# Shaping an antibody Fv against a biotin carboxyl carrier protein

An aspartate sits on a short strand of this target, with a phenylalanine two places before it and a glutamate two places after. The protein is the biotin carboxyl carrier protein of Corynebacterium, or possibly one domain of it, and the binder is an antibody Fv. All structures and effects described here come from computation, and none from experiment.

Target: MVDVCAPFAGVIRWEVAANDAVATGQTIGVVEAVKLEAPVVAPCPGTIAELLAGEFSDVEGGQLLARISPSASEGE

Starting Fv: VH: EVQLVESGGGLVQPGGSLRLSCAASGFTSDIYGVHWVRQAPGKGLEWVAYIIDFIGRTSYADSVKGRFTISADTSKNTAYLQMNSLRAEDTAVYYCARNEPDPDNGRLRLYWGQGTLVTVSS VL: DIQMTQSPSSLSASVGDRVTITCRASQSIGSMLAWYQQKPGKAPKLLIYSASNLQSGVPSRFSGSGSGTDFTLTISSLQPEDFATYYCQQRYDSPYTFGQGTKVEIK

Heavy and light chain residues carry the prefixes H: and L:, and target residues have none. Numbering is sequential along each chain rather than following an antibody scheme.

At the start, that aspartate, Asp58, forms a salt bridge with L:Arg91 and hydrogen bonds with H:Tyr50 and H:Asn99. CDR-H2 covers Val11, Phe56 and the stretch from Glu32 to Val34. CDR-H3 lies along Ala9, Glu60 and Gly61, while the light chain meets the loop from Leu52 to Gly54. Each round modifies the current lead and is compared with it.

## Round 1: L:Tyr92Phe

L:Tyr92Phe, in CDR-L3, is predicted to be helpful and gives a new lead. Either aromatic residue rests against Leu52, Ala53 and Gly54, and its backbone hydrogen-bonds to Gly54 and Ser57. The hydroxyl has no evident partner, but the unchanged contacts do not explain the gain.

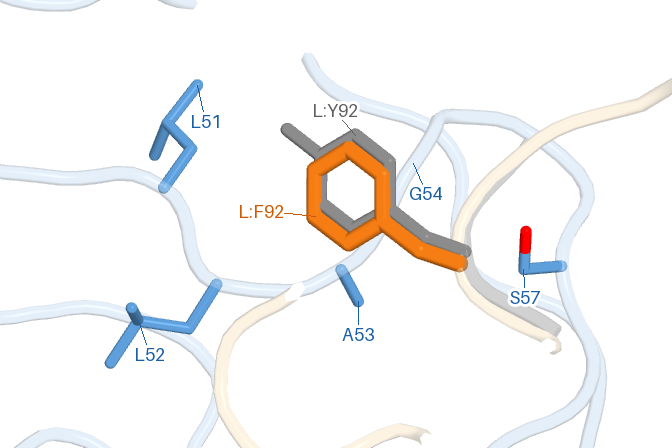
L:Tyr92Phe beside Leu52, Ala53, Gly54 and Ser57, with the old side chain gray, the new one orange and target residues blue. Throughout, dashed lines are the polar contacts of just the one model drawn; the text counts only contacts that most of the models share.

## Round 2: L:Ile29Gln and L:Arg91His

Together, L:Ile29Gln and L:Arg91His are predicted to be very harmful. In the current lead, L:Ile29 of CDR-L1 only grazes Leu52, and L:Arg91 of CDR-L3 now just brushes Ser57 and Asp58. The variant cannot be placed reliably on the target. Histidine is shorter than arginine and mostly neutral, a poorer match for an acid, but either substitution could be responsible.

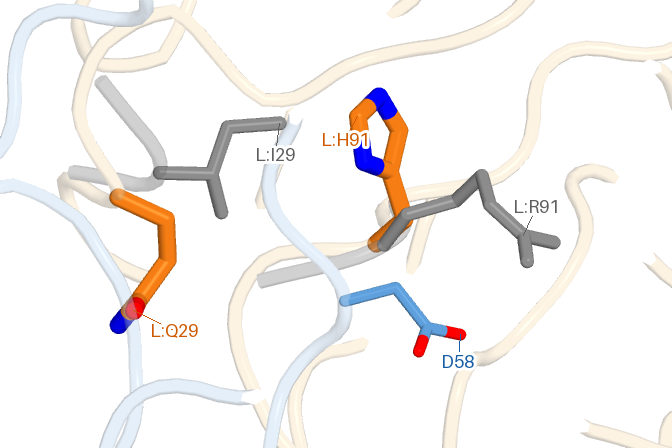
L:Arg91His and L:Ile29Gln overlaid on the earlier design's pose, with Asp58 shown.

## Round 3: L:Arg91Leu

On its own, L:Arg91Leu is also predicted to be very harmful. Again no trustworthy binding arrangement emerges. Leucine offers Asp58 neither charge nor a hydrogen bond, which suggests that the arginine matters more than its slight contact in this lead implies.

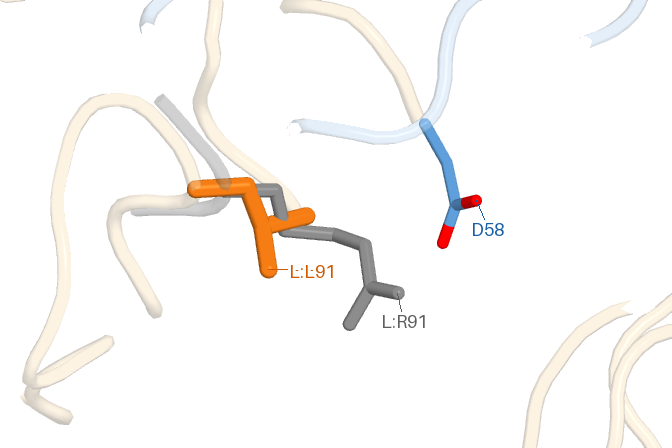
L:Arg91Leu near Asp58, superimposed on the earlier design's pose.

## Round 4: H:Arg57Phe

The prediction for H:Arg57Phe, in CDR-H2, is strongly harmful. The arginine lies against Phe56, and with phenylalanine the modelled placement becomes uncertain. Two rings can pair well in principle, but an arginine can offer a ring a cation–π interaction and still face solvent comfortably. That may be what is lost.

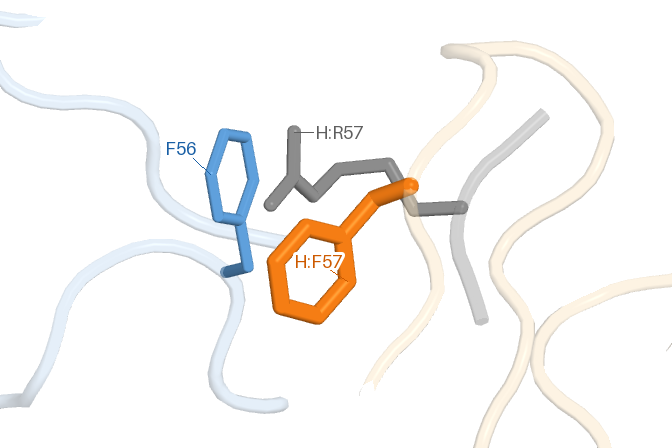
H:Arg57Phe next to the target's Phe56.

## Round 5: L:Tyr49Arg

The framework substitution L:Tyr49Arg is predicted to be helpful and is carried forward. The arginine leans against Glu60 as the tyrosine did, with no salt bridge at this stage. A positive charge near Glu60 and Asp58 plausibly suits this acidic surface better.

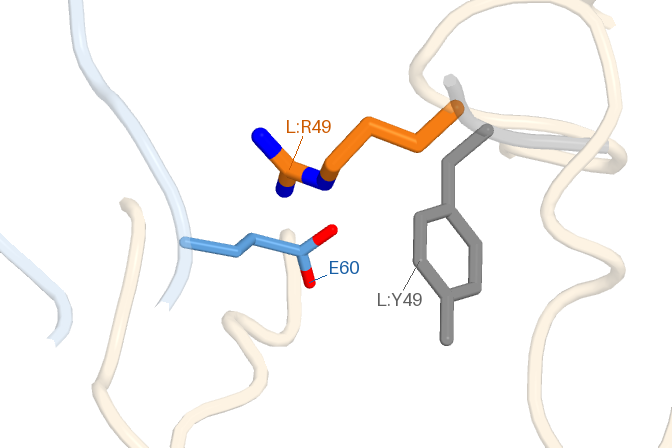
L:Tyr49Arg alongside Glu60.

## Round 6: H:Gly106Tyr

H:Gly106Tyr, in CDR-H3, comes out as helpful in the prediction and joins the lead. Glycine provides only a main-chain hydrogen bond with Gly61. Tyrosine keeps it, lies over Gly61 and hydrogen-bonds to the backbone of Gly62, while neighbouring H:Asn105 gains bonds to the Ala9 backbone. Target glycines leave their main chain exposed, so a side chain here probably covers surface that was going unused.

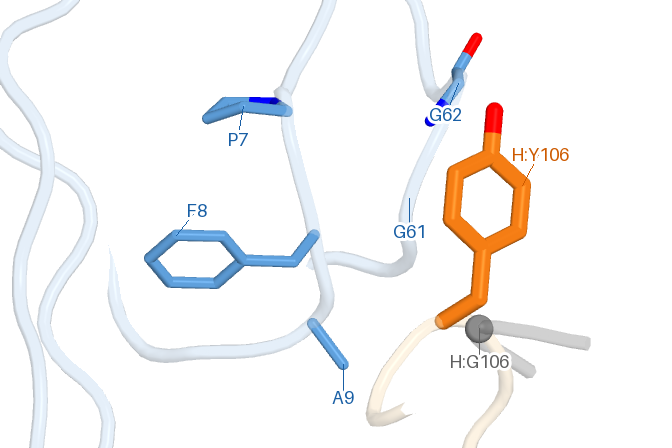
H:Gly106Tyr with Phe8, Ala9, Gly61 and Gly62.

## Round 7: L:Phe92Tyr

Reverting with L:Phe92Tyr is predicted to be harmless but no gain, so phenylalanine stays. The contacts with Leu52 to Gly54 and Ser57 are the same for both. In this background the hydroxyl seems immaterial, which argues against reading much into round 1.

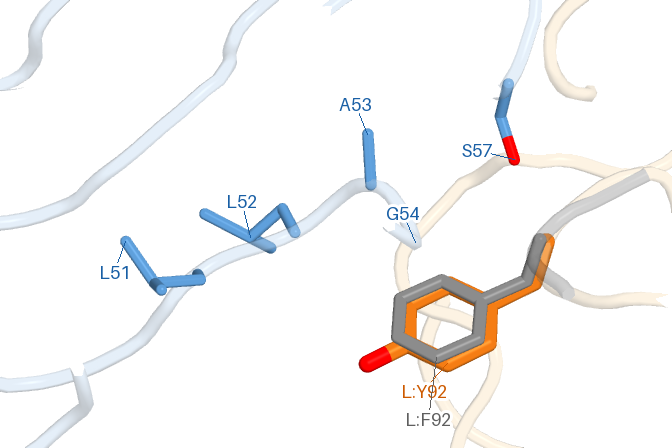
L:Phe92Tyr beside Leu52, Ala53, Gly54 and Ser57.

## Round 8: H:Asn99Tyr and L:Arg91Asp

Combining H:Asn99Tyr with L:Arg91Asp is predicted to be severely harmful. In the lead, both positions engage Asp58, H:Asn99 of CDR-H3 by a hydrogen bond and L:Arg91 by a salt bridge. The variant has no dependable pose. An acid facing an acid should repel, and tyrosine may crowd the site, though their shares cannot be separated.

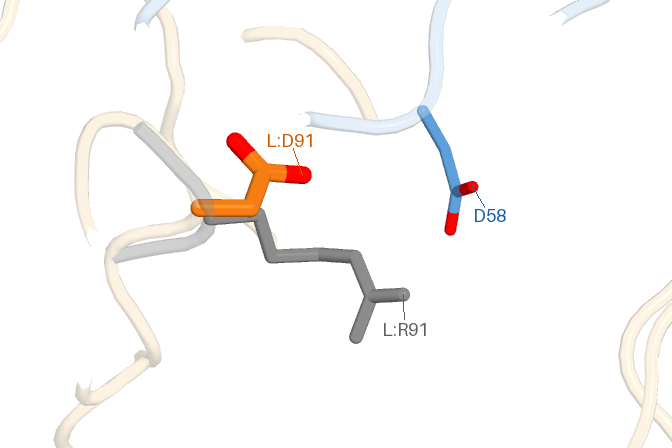
L:Arg91Asp near Asp58, laid onto the earlier design's pose.

## Round 9: L:Phe92Leu

L:Phe92Leu is predicted to be harmful, and the lead is unchanged. Leucine still touches Ala53 and Gly54 but loses Leu52 and the backbone bonds to Gly54 and Ser57. L:Tyr96 also lets go of Ser57, although H:Phe54 gains contact with Val11. Since tyrosine and phenylalanine both serve here, a flat ring probably fits this loop better than a branched chain.

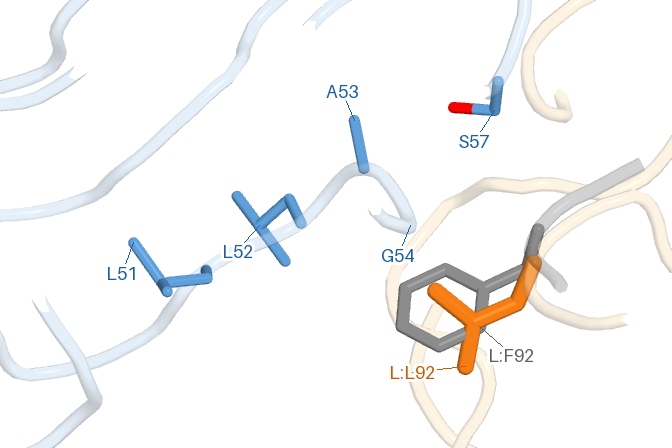
L:Phe92Leu against the Leu52 to Gly54 loop and Ser57.

## Round 10: H:Gly33Pro and L:Met32Ile

A very harmful effect is predicted for H:Gly33Pro with L:Met32Ile. In CDR-H1, proline presses against Asp58, where glycine had no steady contact. In CDR-L1, isoleucine adds Leu52 to methionine's contact with Ala53. H:Ile31 and H:Tyr32 gain contacts too, but H:Tyr50 loses its bond to Asp58, H:Asp30 leaves Val34 and H:Ile52 leaves Val11. Trading a polar partner of Asp58 for nonpolar neighbours may be costly, but neither substitution is tested alone.

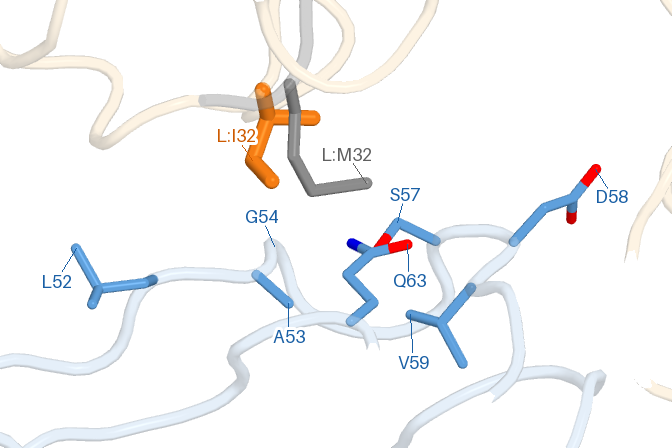
L:Met32Ile with Leu52, Ala53 and nearby target residues including Asp58.

## Round 11: H:Phe54Val and H:Leu108His

H:Phe54Val and H:Leu108His are jointly predicted to be highly harmful. In the lead, H:Phe54 of CDR-H2 spans Glu32, Ala33 and Val34. H:Leu108 of CDR-H3 sits against Ala9 and Glu60, with a backbone bond to the latter. The model finds no convincing placement for the variant. Shrinking one hydrophobic contact and making the other polar could each contribute.

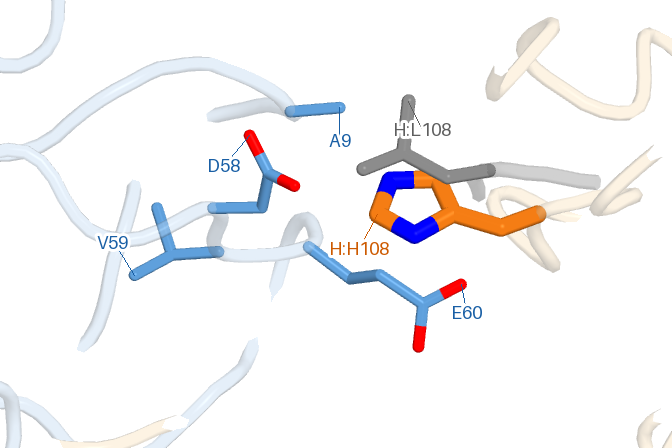
H:Leu108His among Ala9, Asp58, Val59 and Glu60, overlaid on the earlier design's pose.

## Round 12: H:Tyr106Val

H:Tyr106Val is predicted to be harmless, leaving things about level, and tyrosine is retained. Valine keeps both the main-chain bond and the side-chain contact with Gly61. The bond to Gly62 goes, as does a bond from H:Asn105 to Ala9. The gain in round 6 therefore seems to owe more to covering Gly61 than to tyrosine's hydroxyl.

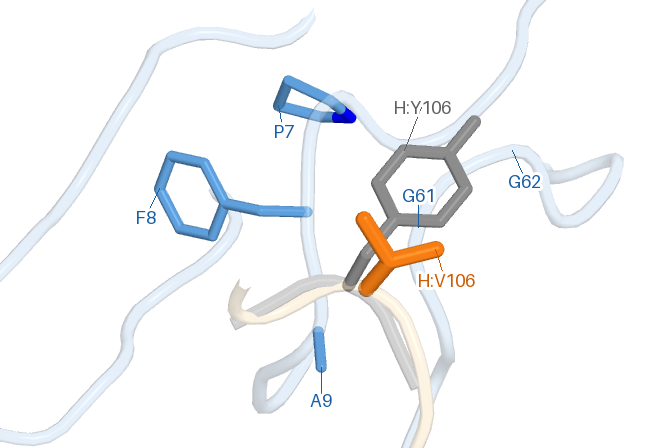
H:Tyr106Val with Phe8, Ala9, Gly61 and Gly62.

## Round 13: L:Ser50Ala and L:Asp93Glu

The pair L:Ser50Ala and L:Asp93Glu is predicted to be helpful, and both enter the lead. In CDR-L2, alanine settles against Gln63, which serine scarcely reached. In CDR-L3, aspartate's marginal contact with Ser57 gives way to a glutamate with no steady partner. L:Ser31 gains a main-chain bond with Leu52, while L:Phe92 loses its backbone bonds and H:Ile52 leaves Phe56. The light chain appears to shift a little, and the credit cannot be divided.

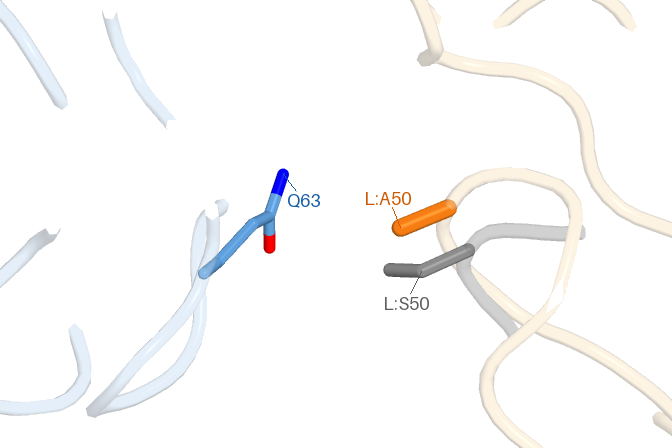
L:Ser50Ala next to Gln63.

## Round 14: H:Leu108Tyr and L:Ser31Asn

Introducing H:Leu108Tyr with L:Ser31Asn is predicted to be very harmful. The leucine's fit against Ala9 and Glu60 and the CDR-L1 serine's main-chain bond with Leu52 give way to an unresolved binding arrangement. Tyrosine may be too bulky here. Like round 11, this hints that H:Leu108 is hard to replace, but both rounds include a second change.

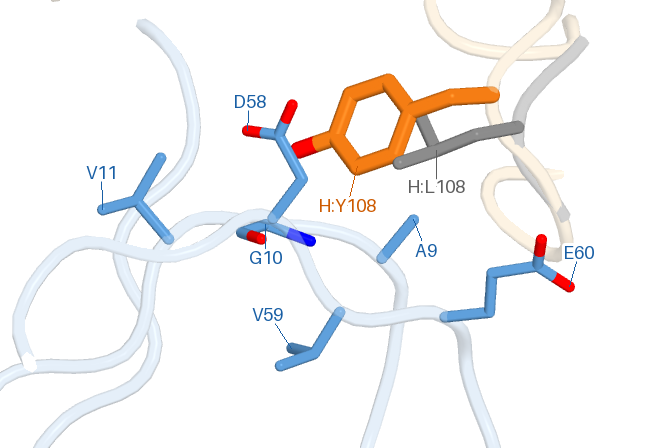
H:Leu108Tyr between Ala9 to Val11 and Asp58 to Glu60.

## Round 15: H:Ile52Leu and L:Tyr96Met

H:Ile52Leu with L:Tyr96Met is predicted to be helpful, and the pair is carried forward. In CDR-H2, leucine touches Val11 as isoleucine did. In CDR-L3, tyrosine only skimmed Phe56, and methionine makes no steady contact. The visible gain is elsewhere, as L:Arg49 now forms a salt bridge with Asp58. A small resettling of the interface may allow this, though which substitution drives it is unknown.

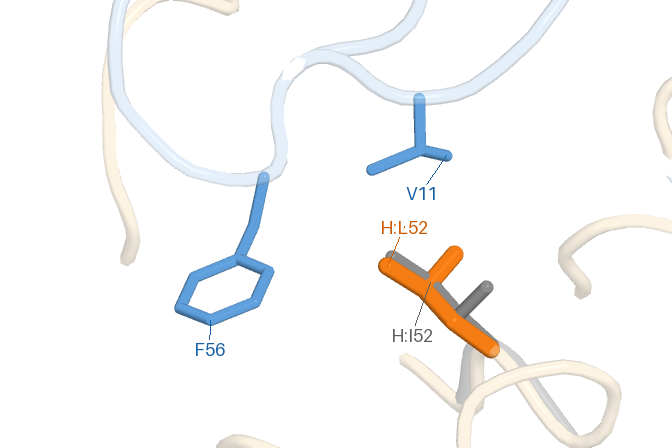
H:Ile52Leu near Val11 and Phe56.

## Round 16: H:Tyr106Met and L:Arg91Asn

For H:Tyr106Met with L:Arg91Asn, the predicted effect is strongly harmful. Methionine keeps the Gly61 contacts and reaches Phe8, but drops the bond to Gly62. Asparagine replaces the Asp58 salt bridge with a backbone bond to Ser57. CDR-H1 contacts also rearrange, with H:Tyr32 leaving Ala9 and Ala33 for Val11 and Asp58. Given that valine is tolerated at H:106, the lost arginine is the likelier cause.

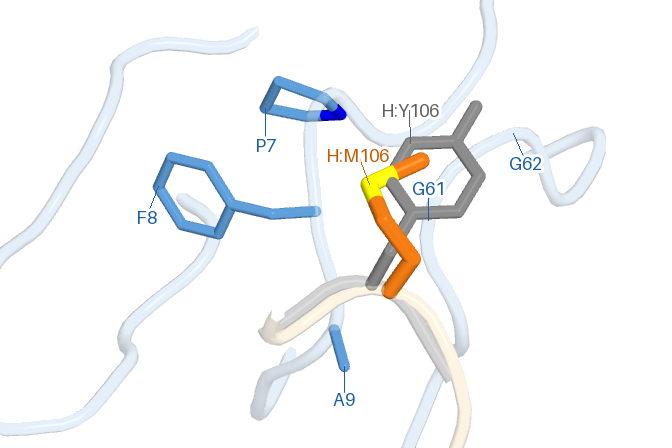
H:Tyr106Met with Phe8, Ala9, Gly61 and Gly62.

## Round 17: L:Arg91Lys

L:Arg91Lys is predicted to be harmful, though less so than the other changes involving this position. Lysine keeps the charge, yet fails to bridge to Asp58 and only brushes Ser57. L:Arg49 loses its own Asp58 salt bridge, and H:Tyr32 loses Ala9 and Ala33. Charge alone seems insufficient, perhaps because arginine's reach and planar guanidinium group are needed to hold the carboxylate.

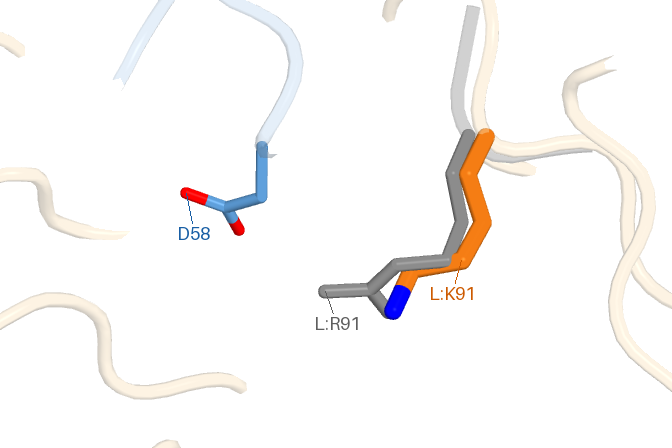
L:Arg91Lys near Asp58.

## The final design

The best design overall is the lead from round 15. It carries H:Ile52Leu, H:Gly106Tyr, L:Tyr49Arg, L:Ser50Ala, L:Tyr92Phe, L:Asp93Glu and L:Tyr96Met. It is predicted to be far better than the start, with a confidently modelled interface.

Final Fv: VH: EVQLVESGGGLVQPGGSLRLSCAASGFTSDIYGVHWVRQAPGKGLEWVAYILDFIGRTSYADSVKGRFTISADTSKNTAYLQMNSLRAEDTAVYYCARNEPDPDNYRLRLYWGQGTLVTVSS VL: DIQMTQSPSSLSASVGDRVTITCRASQSIGSMLAWYQQKPGKAPKLLIRAASNLQSGVPSRFSGSGSGTDFTLTISSLQPEDFATYYCQQRFESPMTFGQGTKVEIK

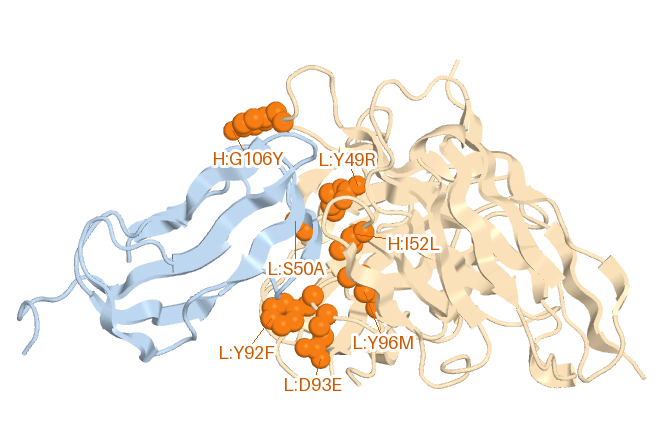
The whole final complex, with the target pale blue, the binder pale orange and side chains that differ from the start as orange spheres.

## What this target wants from a binder

The predictions favor arginines facing the acidic strand. Asp58 is held by L:Arg91 and L:Arg49, supported by H:Asn99, while Glu60 pairs with H:Arg107. L:Arg91 is the clearest requirement, since every variant lacking it fares worse, even with lysine.

Around this polar centre, the predictions favor an aromatic ring at L:92 against Ala53 and Gly54, and a side chain at H:106 to cover Gly61, with tyrosine and valine about equal. They also favor keeping H:Arg57 against Phe56. The case for H:Leu108 at Ala9 and Glu60, H:Phe54 over Glu32 to Val34, H:Leu52 at Val11 and L:Ala50 at Gln63 is softer, resting on paired substitutions.

The changes to avoid are removing or reversing the positive charge beside Asp58, putting phenylalanine at H:57 and swapping the L:92 ring for leucine. New nonpolar contacts also deserve caution when they come at the expense of Asp58's polar partners.